Side-chain replacements in a nanobody against a SlmA-like domain

The target is a Tetracyclin repressor SlmA-like C-terminal domain-containing protein from Pseudomonadota.

Target sequence: MLLEETRLPERLHQVLLGAEREAIEAMAGRLRLFPEVRRAALDCAAYFVIHTVEGLTHRFAAHPADQMVDRNDFVAELVTMLEAYLTRAEETKEPVP

Starting nanobody, numbered sequentially along the chain: QVQLQESGGGSVQAGGSLRLSCVASGSILIIFRMDWYRQAPGKQRELVAGITFLGATNYGDFVKGRFTISRDNAKNTVYLQMDSLKPEDTAVYYCAALVLTASGRFFSYWGHGTQVTVSS

Modelled complex:
């Protein structure tokens, strides 16, 4: 027996999941355009970028009084991490087209 | 280059409402997050509301349910509906956005601000 049923109609629930999928696909498509991006699995990379930015910016904004870094430093560190992740060289047998 | 342009500010009596808009334009691939900050004379700039690409929101404690942030990704626009305005809400309201630009760089941008004035 199901433990709990959703209060949202199944059709609306599927639309919400589709929106996240569309965002990941759009990001992956854009990442493919930049030769500096060295990740082979672009859908996975897009997933990590979107959710890292989502989670960290949401958490930063939720705790303004207890922040150990100011907003400028937070953004600079986030950007550094994302760009390092995306541009770090990987070993591959064939070049990405 | 990316630019943020706020609009919808103005003067209103206490208890009134305003709706702010911020349009992002330029060489944009993705807007990850858009925020409203405010700064009153002699005070530090503070977060009013923010919304992520997937729709998660933040509100400053002082908002207490009076404001609602929303975004239209197709128009690169964020809105702030401000109801039950108080004189303490008088400030310049700034839009900010974290963006992936068309050149493949991540960058944060600020708008120029819009004045909101609430009279007793």
């Amino acid at each position: 027996m199901l433990l709990e049923e959703t209060r949202l109609p199944e059709r609306l629930h599927q639309v919400l999941l589709g929106a996240e999928r569309e965002a990941i696909e759009a990001m992956a498509g854009r990442l493919r355009l930049f030769p500096e991006v060295r990740r082979a699995a672009l859908d996975c990379a897009a997933y990590f970028v979107i959710h890292t930015v989502e989670g960290l910016t949401h958490r930063f904004a939720a705790h303004p009084a207890d922040q150990m870094v100011d907003r400028n430093d937070f953004v600079a560190e986030l950007v550094t991490m994302l760009e390092a992740y995306l541009t770090r060289a990987e070993e591959t047998k064939e070049p990405v087209p | 280059q990316v630019q943020l342009q706020e609009s919808g500010g103005g003067s209103v009596q206490a208890g009134g409402s305003l709706r702010l808009s911020c349009v992002a334009s330029g060489s944009i691939l993705i807007i990850f997050r858009m925020d409203w900050y405010r700064q009153a004379p002699g005070k530090q700039r503070e977060l009013v509301a923010g919304i992520t690409f997937l729709g998660a929101t933040n509100y400053g404690d002082f908002v207490k349910g009076r404001f609602t942030i929303s975004r239209d990704n197709a128009k690169n626009t964020v809105y702030l509906q401000m109801d039950s305005l108080k004189p303490e809400d008088t400030a310049v309201y700034y839009c900010a956005a974290l963006v992936l630009t068309a050149s493949g760089r991540f960058f944060s941008y600020w708008g120029h601000g819009t004045q909101v004035t609430v009279s007793s």

All structures are models, and whether a replacement strengthens, weakens or maintains binding is computed rather than measured.

The first variant, I30L/F106L, ranks lower than the starting design, its parent. In CDR3, F106 lies against the target's V49, V79, L82, E83 and L86, with a backbone hydrogen bond to E83. Leucine retains only V79, probably being too small for this largely hydrophobic patch. In CDR1, L30 also loosens the contact with target M27, so either replacement may contribute.

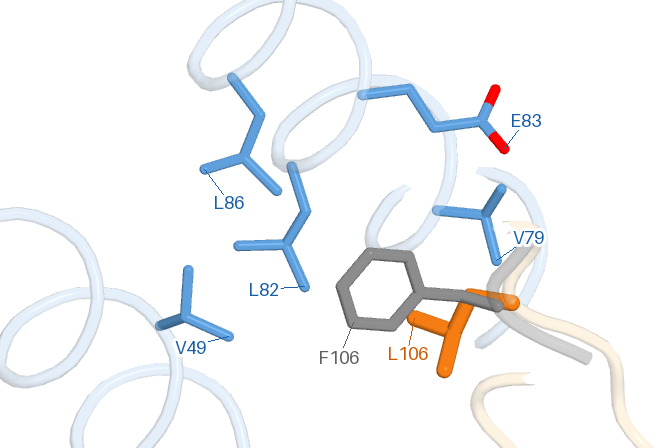
F106L beside target V49, V79, L82, E83 and L86, with the old side chain gray, the new one orange and target residues blue. The close-ups each come from a single predicted structure, whose polar contacts are dashed; the text goes by what most predictions agree on, which may be fewer bonds.

A56N/F106R is a far poorer predicted binder. It cannot be placed reliably on the target, so its contacts are unknown. A56 in CDR2 rested against target H58, but the likelier problem is bringing a charged arginine into the nonpolar patch that held F106.

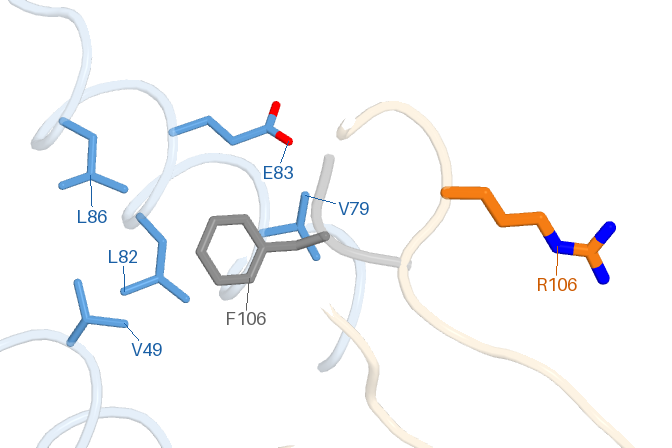
F106R, laid onto the parent's pose, with target V49, V79, L82, E83 and L86.

N58A/L98Y also underperforms badly in silico, with no dependable binding geometry. Alanine removes the amide of N58, which hydrogen-bonds to the backbone of target H58 and contacts A61. L98 in CDR3 only grazes the target's V53, T57, V75 and L78, though a tyrosine could still be too large there.

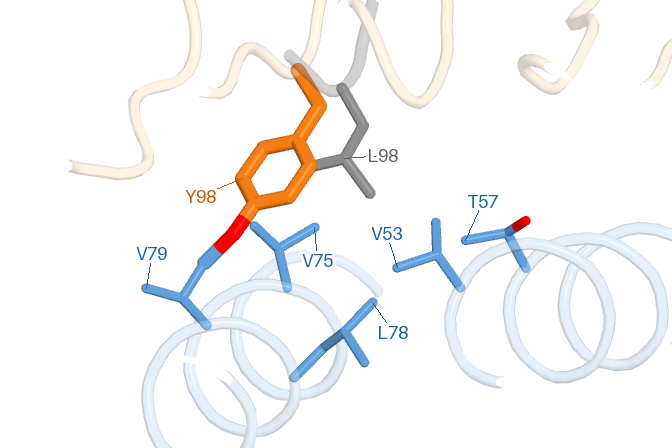
L98Y near target V53, T57, V75, L78 and V79.

I30F/A56R ranks higher and becomes the parent. The ring of F30 keeps the contact with target M27 and reaches I50, another nonpolar partner. R56 stays against target H58 and adds a hydrogen bond that alanine's side chain cannot make. The binder's L29 also gains a backbone hydrogen bond to target R30. Both replacements plausibly help, but their shares cannot be separated.

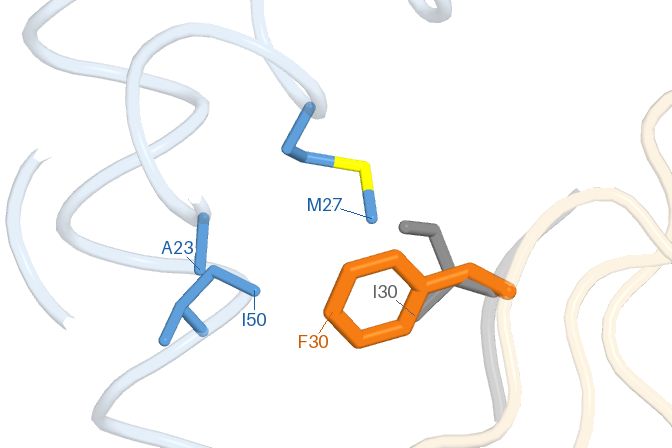
I30F with target A23, M27 and I50.

F30L/R33V is predicted to destabilize the complex severely. The model settles on no trustworthy arrangement. The variant gives up both the ring beside target M27 and I50 and the long CDR1 arginine that reaches target T57, and either loss could matter.

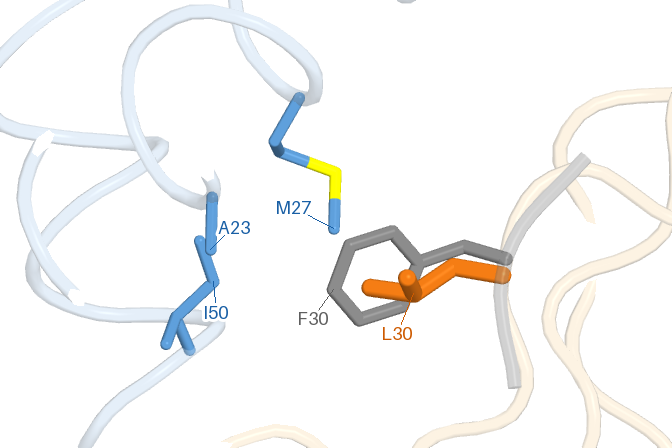
F30L with target A23, M27 and I50.

N58R/L98S ranks far lower, and its placement is again uncertain. Arginine may not reproduce the short-range hydrogen bond from N58 to the target backbone, while serine puts a hydroxyl near mostly nonpolar target residues. Larger and smaller side chains have now fared poorly at both positions, though always in combination.

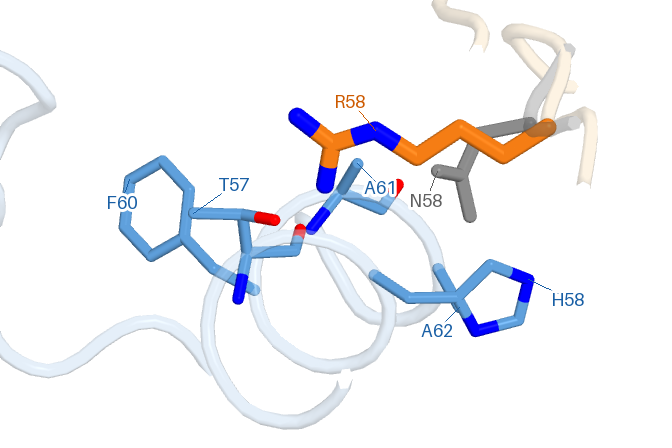
N58R, superimposed on the parent's pose, with target T57, H58, F60, A61 and A62.

F30L/R56A is a much poorer predicted binder. L30 contacts target M27 but not I50, and A56 loses the hydrogen bond to target H58, only brushing that residue and E54. A new salt bridge from the binder's R105 to target E83 does not compensate. The result supports the value of F30 and R56 as a pair.

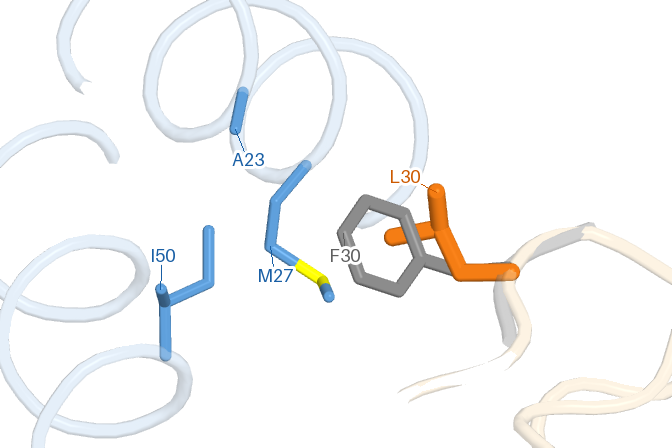
F30L shown among target A23, M27 and I50.

T52D/A102E underperforms by a wide margin in silico and yields no credible model of the complex. T52 in CDR2 hydrogen-bonds to target E54, so aspartate would replace a hydrogen-bond donor with a negative charge beside another. That seems more disruptive than the change at A102, a CDR3 residue that only skims target F34.

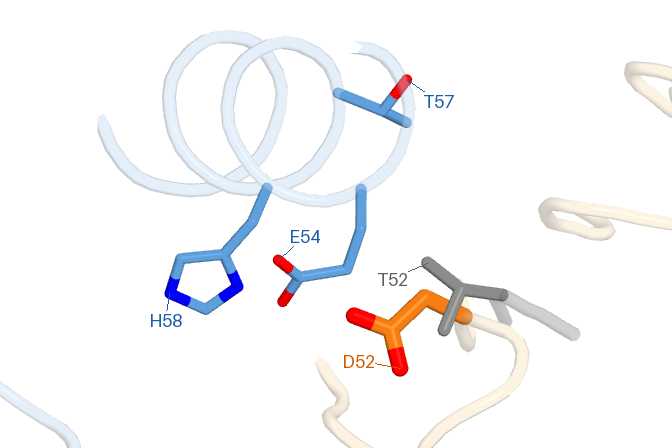
T52D with target E54, T57 and H58.

A96N/G104S, both in CDR3, ranks far below the parent. N96 gains a hydrogen bond to target R71, which alanine hardly reached, but the framework residue W110 loses its contact with that arginine. S104 does not maintain glycine's faint contact with target F34. Asparagine may disturb the fit around R71, or the loop may need glycine's flexibility. A new hydrogen bond is no guarantee of a better design.

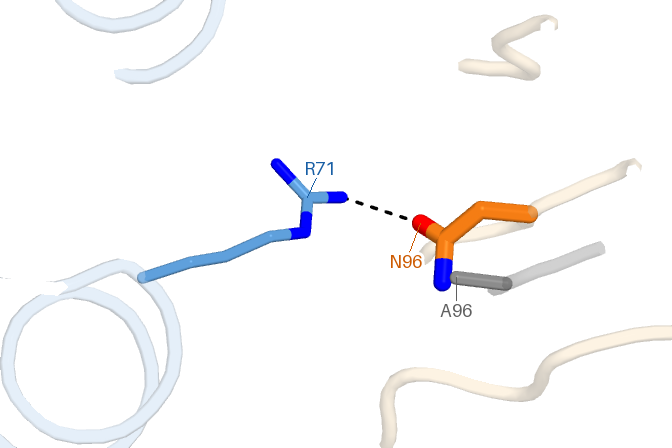
A96N and target R71.

L54N/S103V is predicted to destabilize the complex strongly, leaving its geometry unresolved. L54 in CDR2 lies against the target's E20 and E54, with a backbone hydrogen bond to the latter. Glutamates have nonpolar stems, which leucine may cover better than asparagine. S103 in CDR3 scarcely meets target F34, although valine could alter the loop.

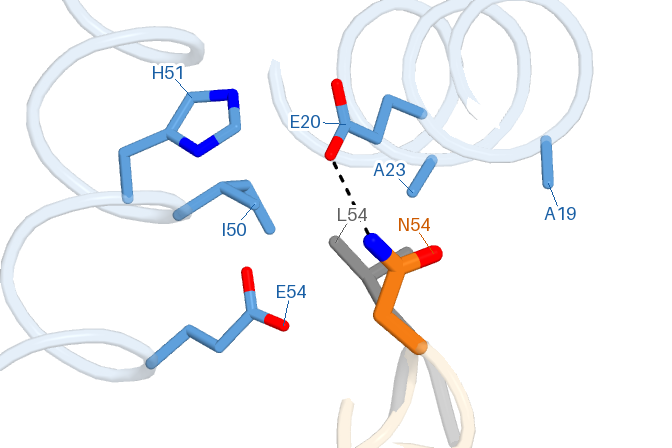
L54N with target A19, E20, A23, I50, H51 and E54.

F32L/S108G outperforms the parent in silico and takes its place. L32 in CDR1 keeps the target's M27 and V53 but gives up V49. G108 in CDR3 loses serine's hydrogen bond to target R71 and most of its contact with V75, and the framework's Y37 also stops hydrogen-bonding to R71. Elsewhere, the binder's L54, L98 and R105 gain contacts with the target's I50, V53 and E83, respectively. The smaller residues may let neighboring side chains settle closer.

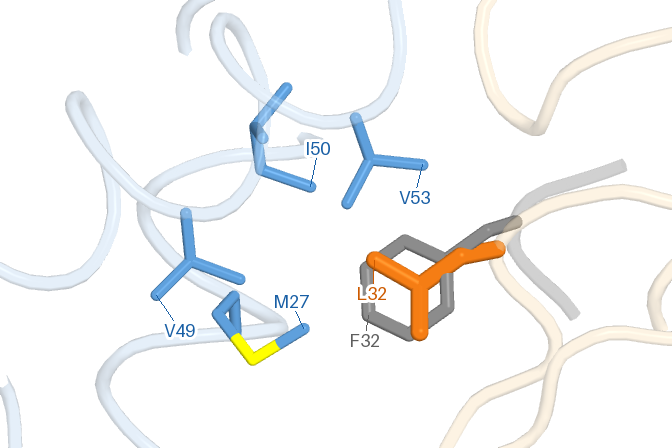
F32L with target M27, V49, I50 and V53.

L29F/R33D, both in CDR1, is a far poorer predicted binder. L29 lay against the target's R30 and F34, and R33 hydrogen-bonded to target T57, but neither new residue holds a lasting contact. The binder shifts, and its R56, T57 and N58 lose interactions with target H58. Extra bulk at 29 or the shorter, oppositely charged residue at 33 may thus unseat CDR2 as well.

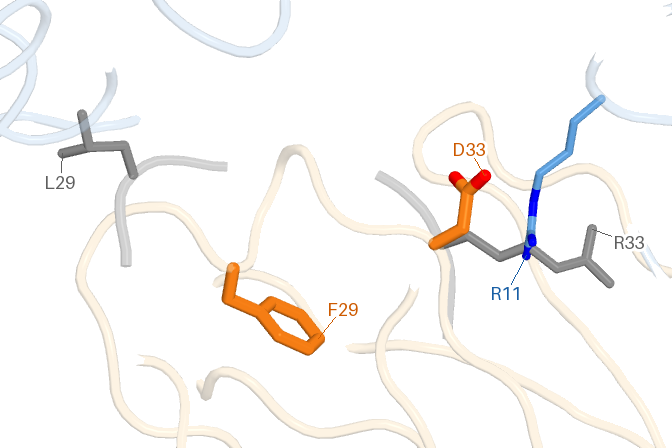
R33D and L29F with target R11, the parent laid onto the variant's pose.

F53I/L54Y ranks lower. I53 exchanges phenylalanine's contact with target A23 for one with I50 and loses its backbone hydrogen bond to E54. Y54 stays beside the target's E20 and E54 but loses I50 and its own backbone bond. The binder's T57 also loses its backbone bond to target H58. Although the binder's Y37 and N58 gain hydrogen bonds, the new shapes appear to misalign the CDR2 backbone.

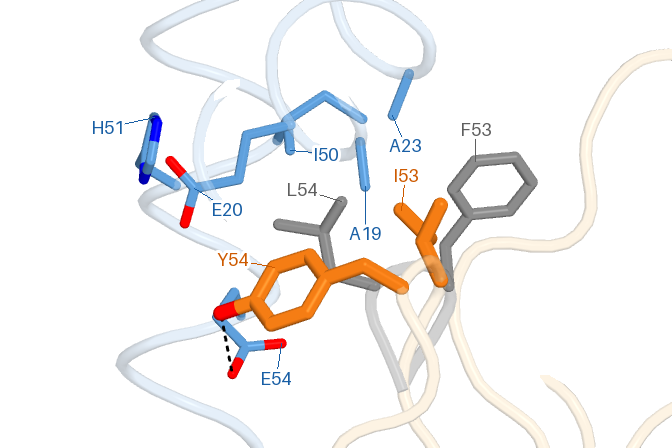
L54Y and F53I with target A19, E20, A23, I50, H51 and E54.

L100F/A102E is predicted to stabilize the complex and is carried forward. Position 100 in CDR3 trades target M27 for L31 and F34, nonpolar partners well suited to an aromatic ring. E102 remains at the fringe of F34, like the alanine before it, so F100 is the likelier source of the gain. The tolerance of E102 here also points to T52D as the problem in the earlier pairing.

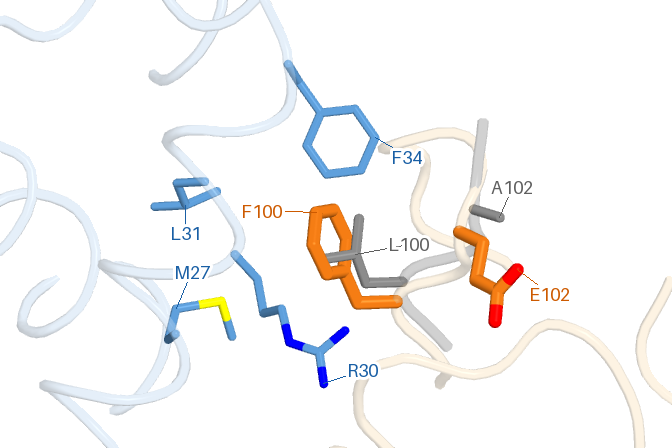
L100F and A102E with target M27, R30, L31 and F34.

F30L/F106E ranks much lower. F30 now contacts the target's A26, M27 and R30, of which leucine keeps only M27. E106 retains the target's V79 and L82 but loses V49, E83 and L86, and its negative charge probably suits neither the hydrophobic patch nor nearby E83. The binder's N58 and F100 lose contacts too, while Y37 regains its hydrogen bond to target R71.

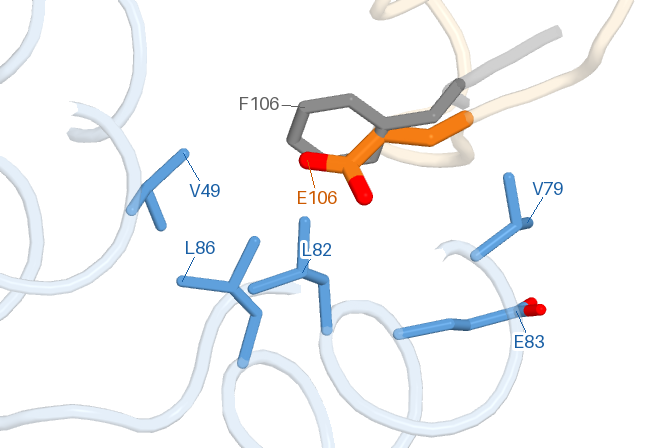
F106E with target V49, V79, L82, E83 and L86.

R56K/G108P underperforms in silico. Lysine preserves the charge and the contact with target H58 but not the hydrogen bond, suggesting that arginine's reach and geometry matter. P108 makes fuller contact with target V75 than glycine does, but its rigid backbone may constrain CDR3.

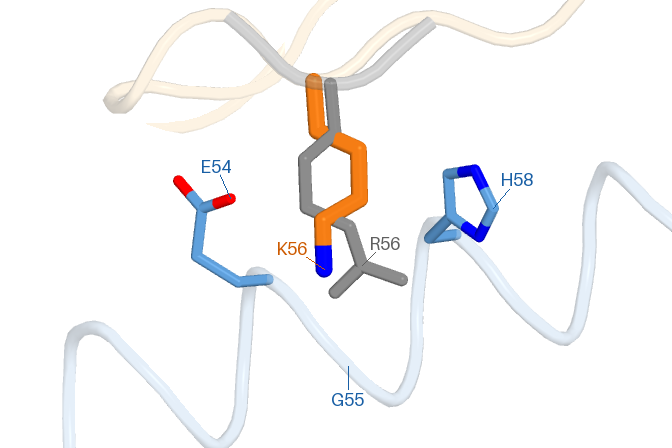
R56K with target E54, G55 and H58.

L29I/R33Q is a poorer predicted binder. I29 keeps target R30 but loses F34, while Q33 stays against target T57 and hydrogen-bonds to it. In CDR2, F53 and R56 gain contacts with the target's I50 and E54, but F53 loses its backbone bond to E54, and the binder's T57 and N58 lose their hydrogen bonds to target H58. As with L29F/R33D, changing these CDR1 positions seems to unsettle the adjacent loop.

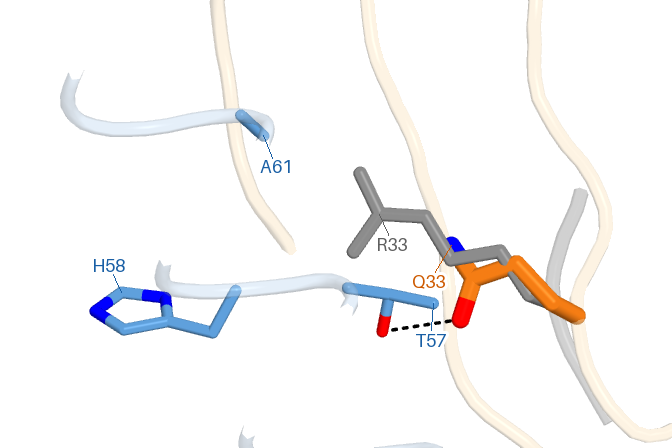
R33Q with target T57, H58 and A61.

The best design overall carries I30F/F32L/A56R/L100F/A102E/S108G. It ranks far higher than the starting nanobody, and its interface is predicted with confidence.

Final sequence: QVQLQESGGGSVQAGGSLRLSCVASGSILFILRMDWYRQAPGKQRELVAGITFLGRTNYGDFVKGRFTISRDNAKNTVYLQMDSLKPEDTAVYYCAALVFTESGRFFGYWGHGTQVTVSS

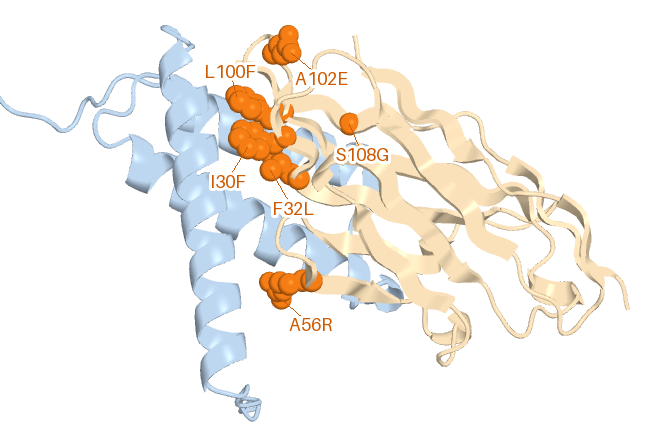
The whole final complex, with the target pale blue, the binder pale orange and side chains that differ from the start as orange spheres.

The predictions favor a binder that covers this largely helical surface with well-fitted hydrophobic side chains. They favor phenylalanine at 106 for the patch around target V49, V79, L82 and L86, at 30 beside M27, and at 100 beside L31 and F34. Leucine suits 29 against target R30 and F34, 32 and 98 against V53, and 54 against E20, I50 and E54.

Polar contacts appear to hold the binder in register. The binder's T52 and the backbones of F53 and L54 hydrogen-bond to target E54, while its R56, T57 and N58 do so to target H58, and R33 rests against target T57. The binder's D35 forms a salt bridge with target R71, which Y37 and W110 also contact, and R105 pairs with target E83. Glycine is favored at 108, and glutamate is tolerated at 102.

The predictions argue against charge or a smaller side chain at 106, leucine at 30, an acidic residue facing target E54, and replacements that cost CDR2 its hydrogen bonds, even when they add contacts elsewhere. Because every variant changes a pair of residues, these preferences for individual positions remain inferences.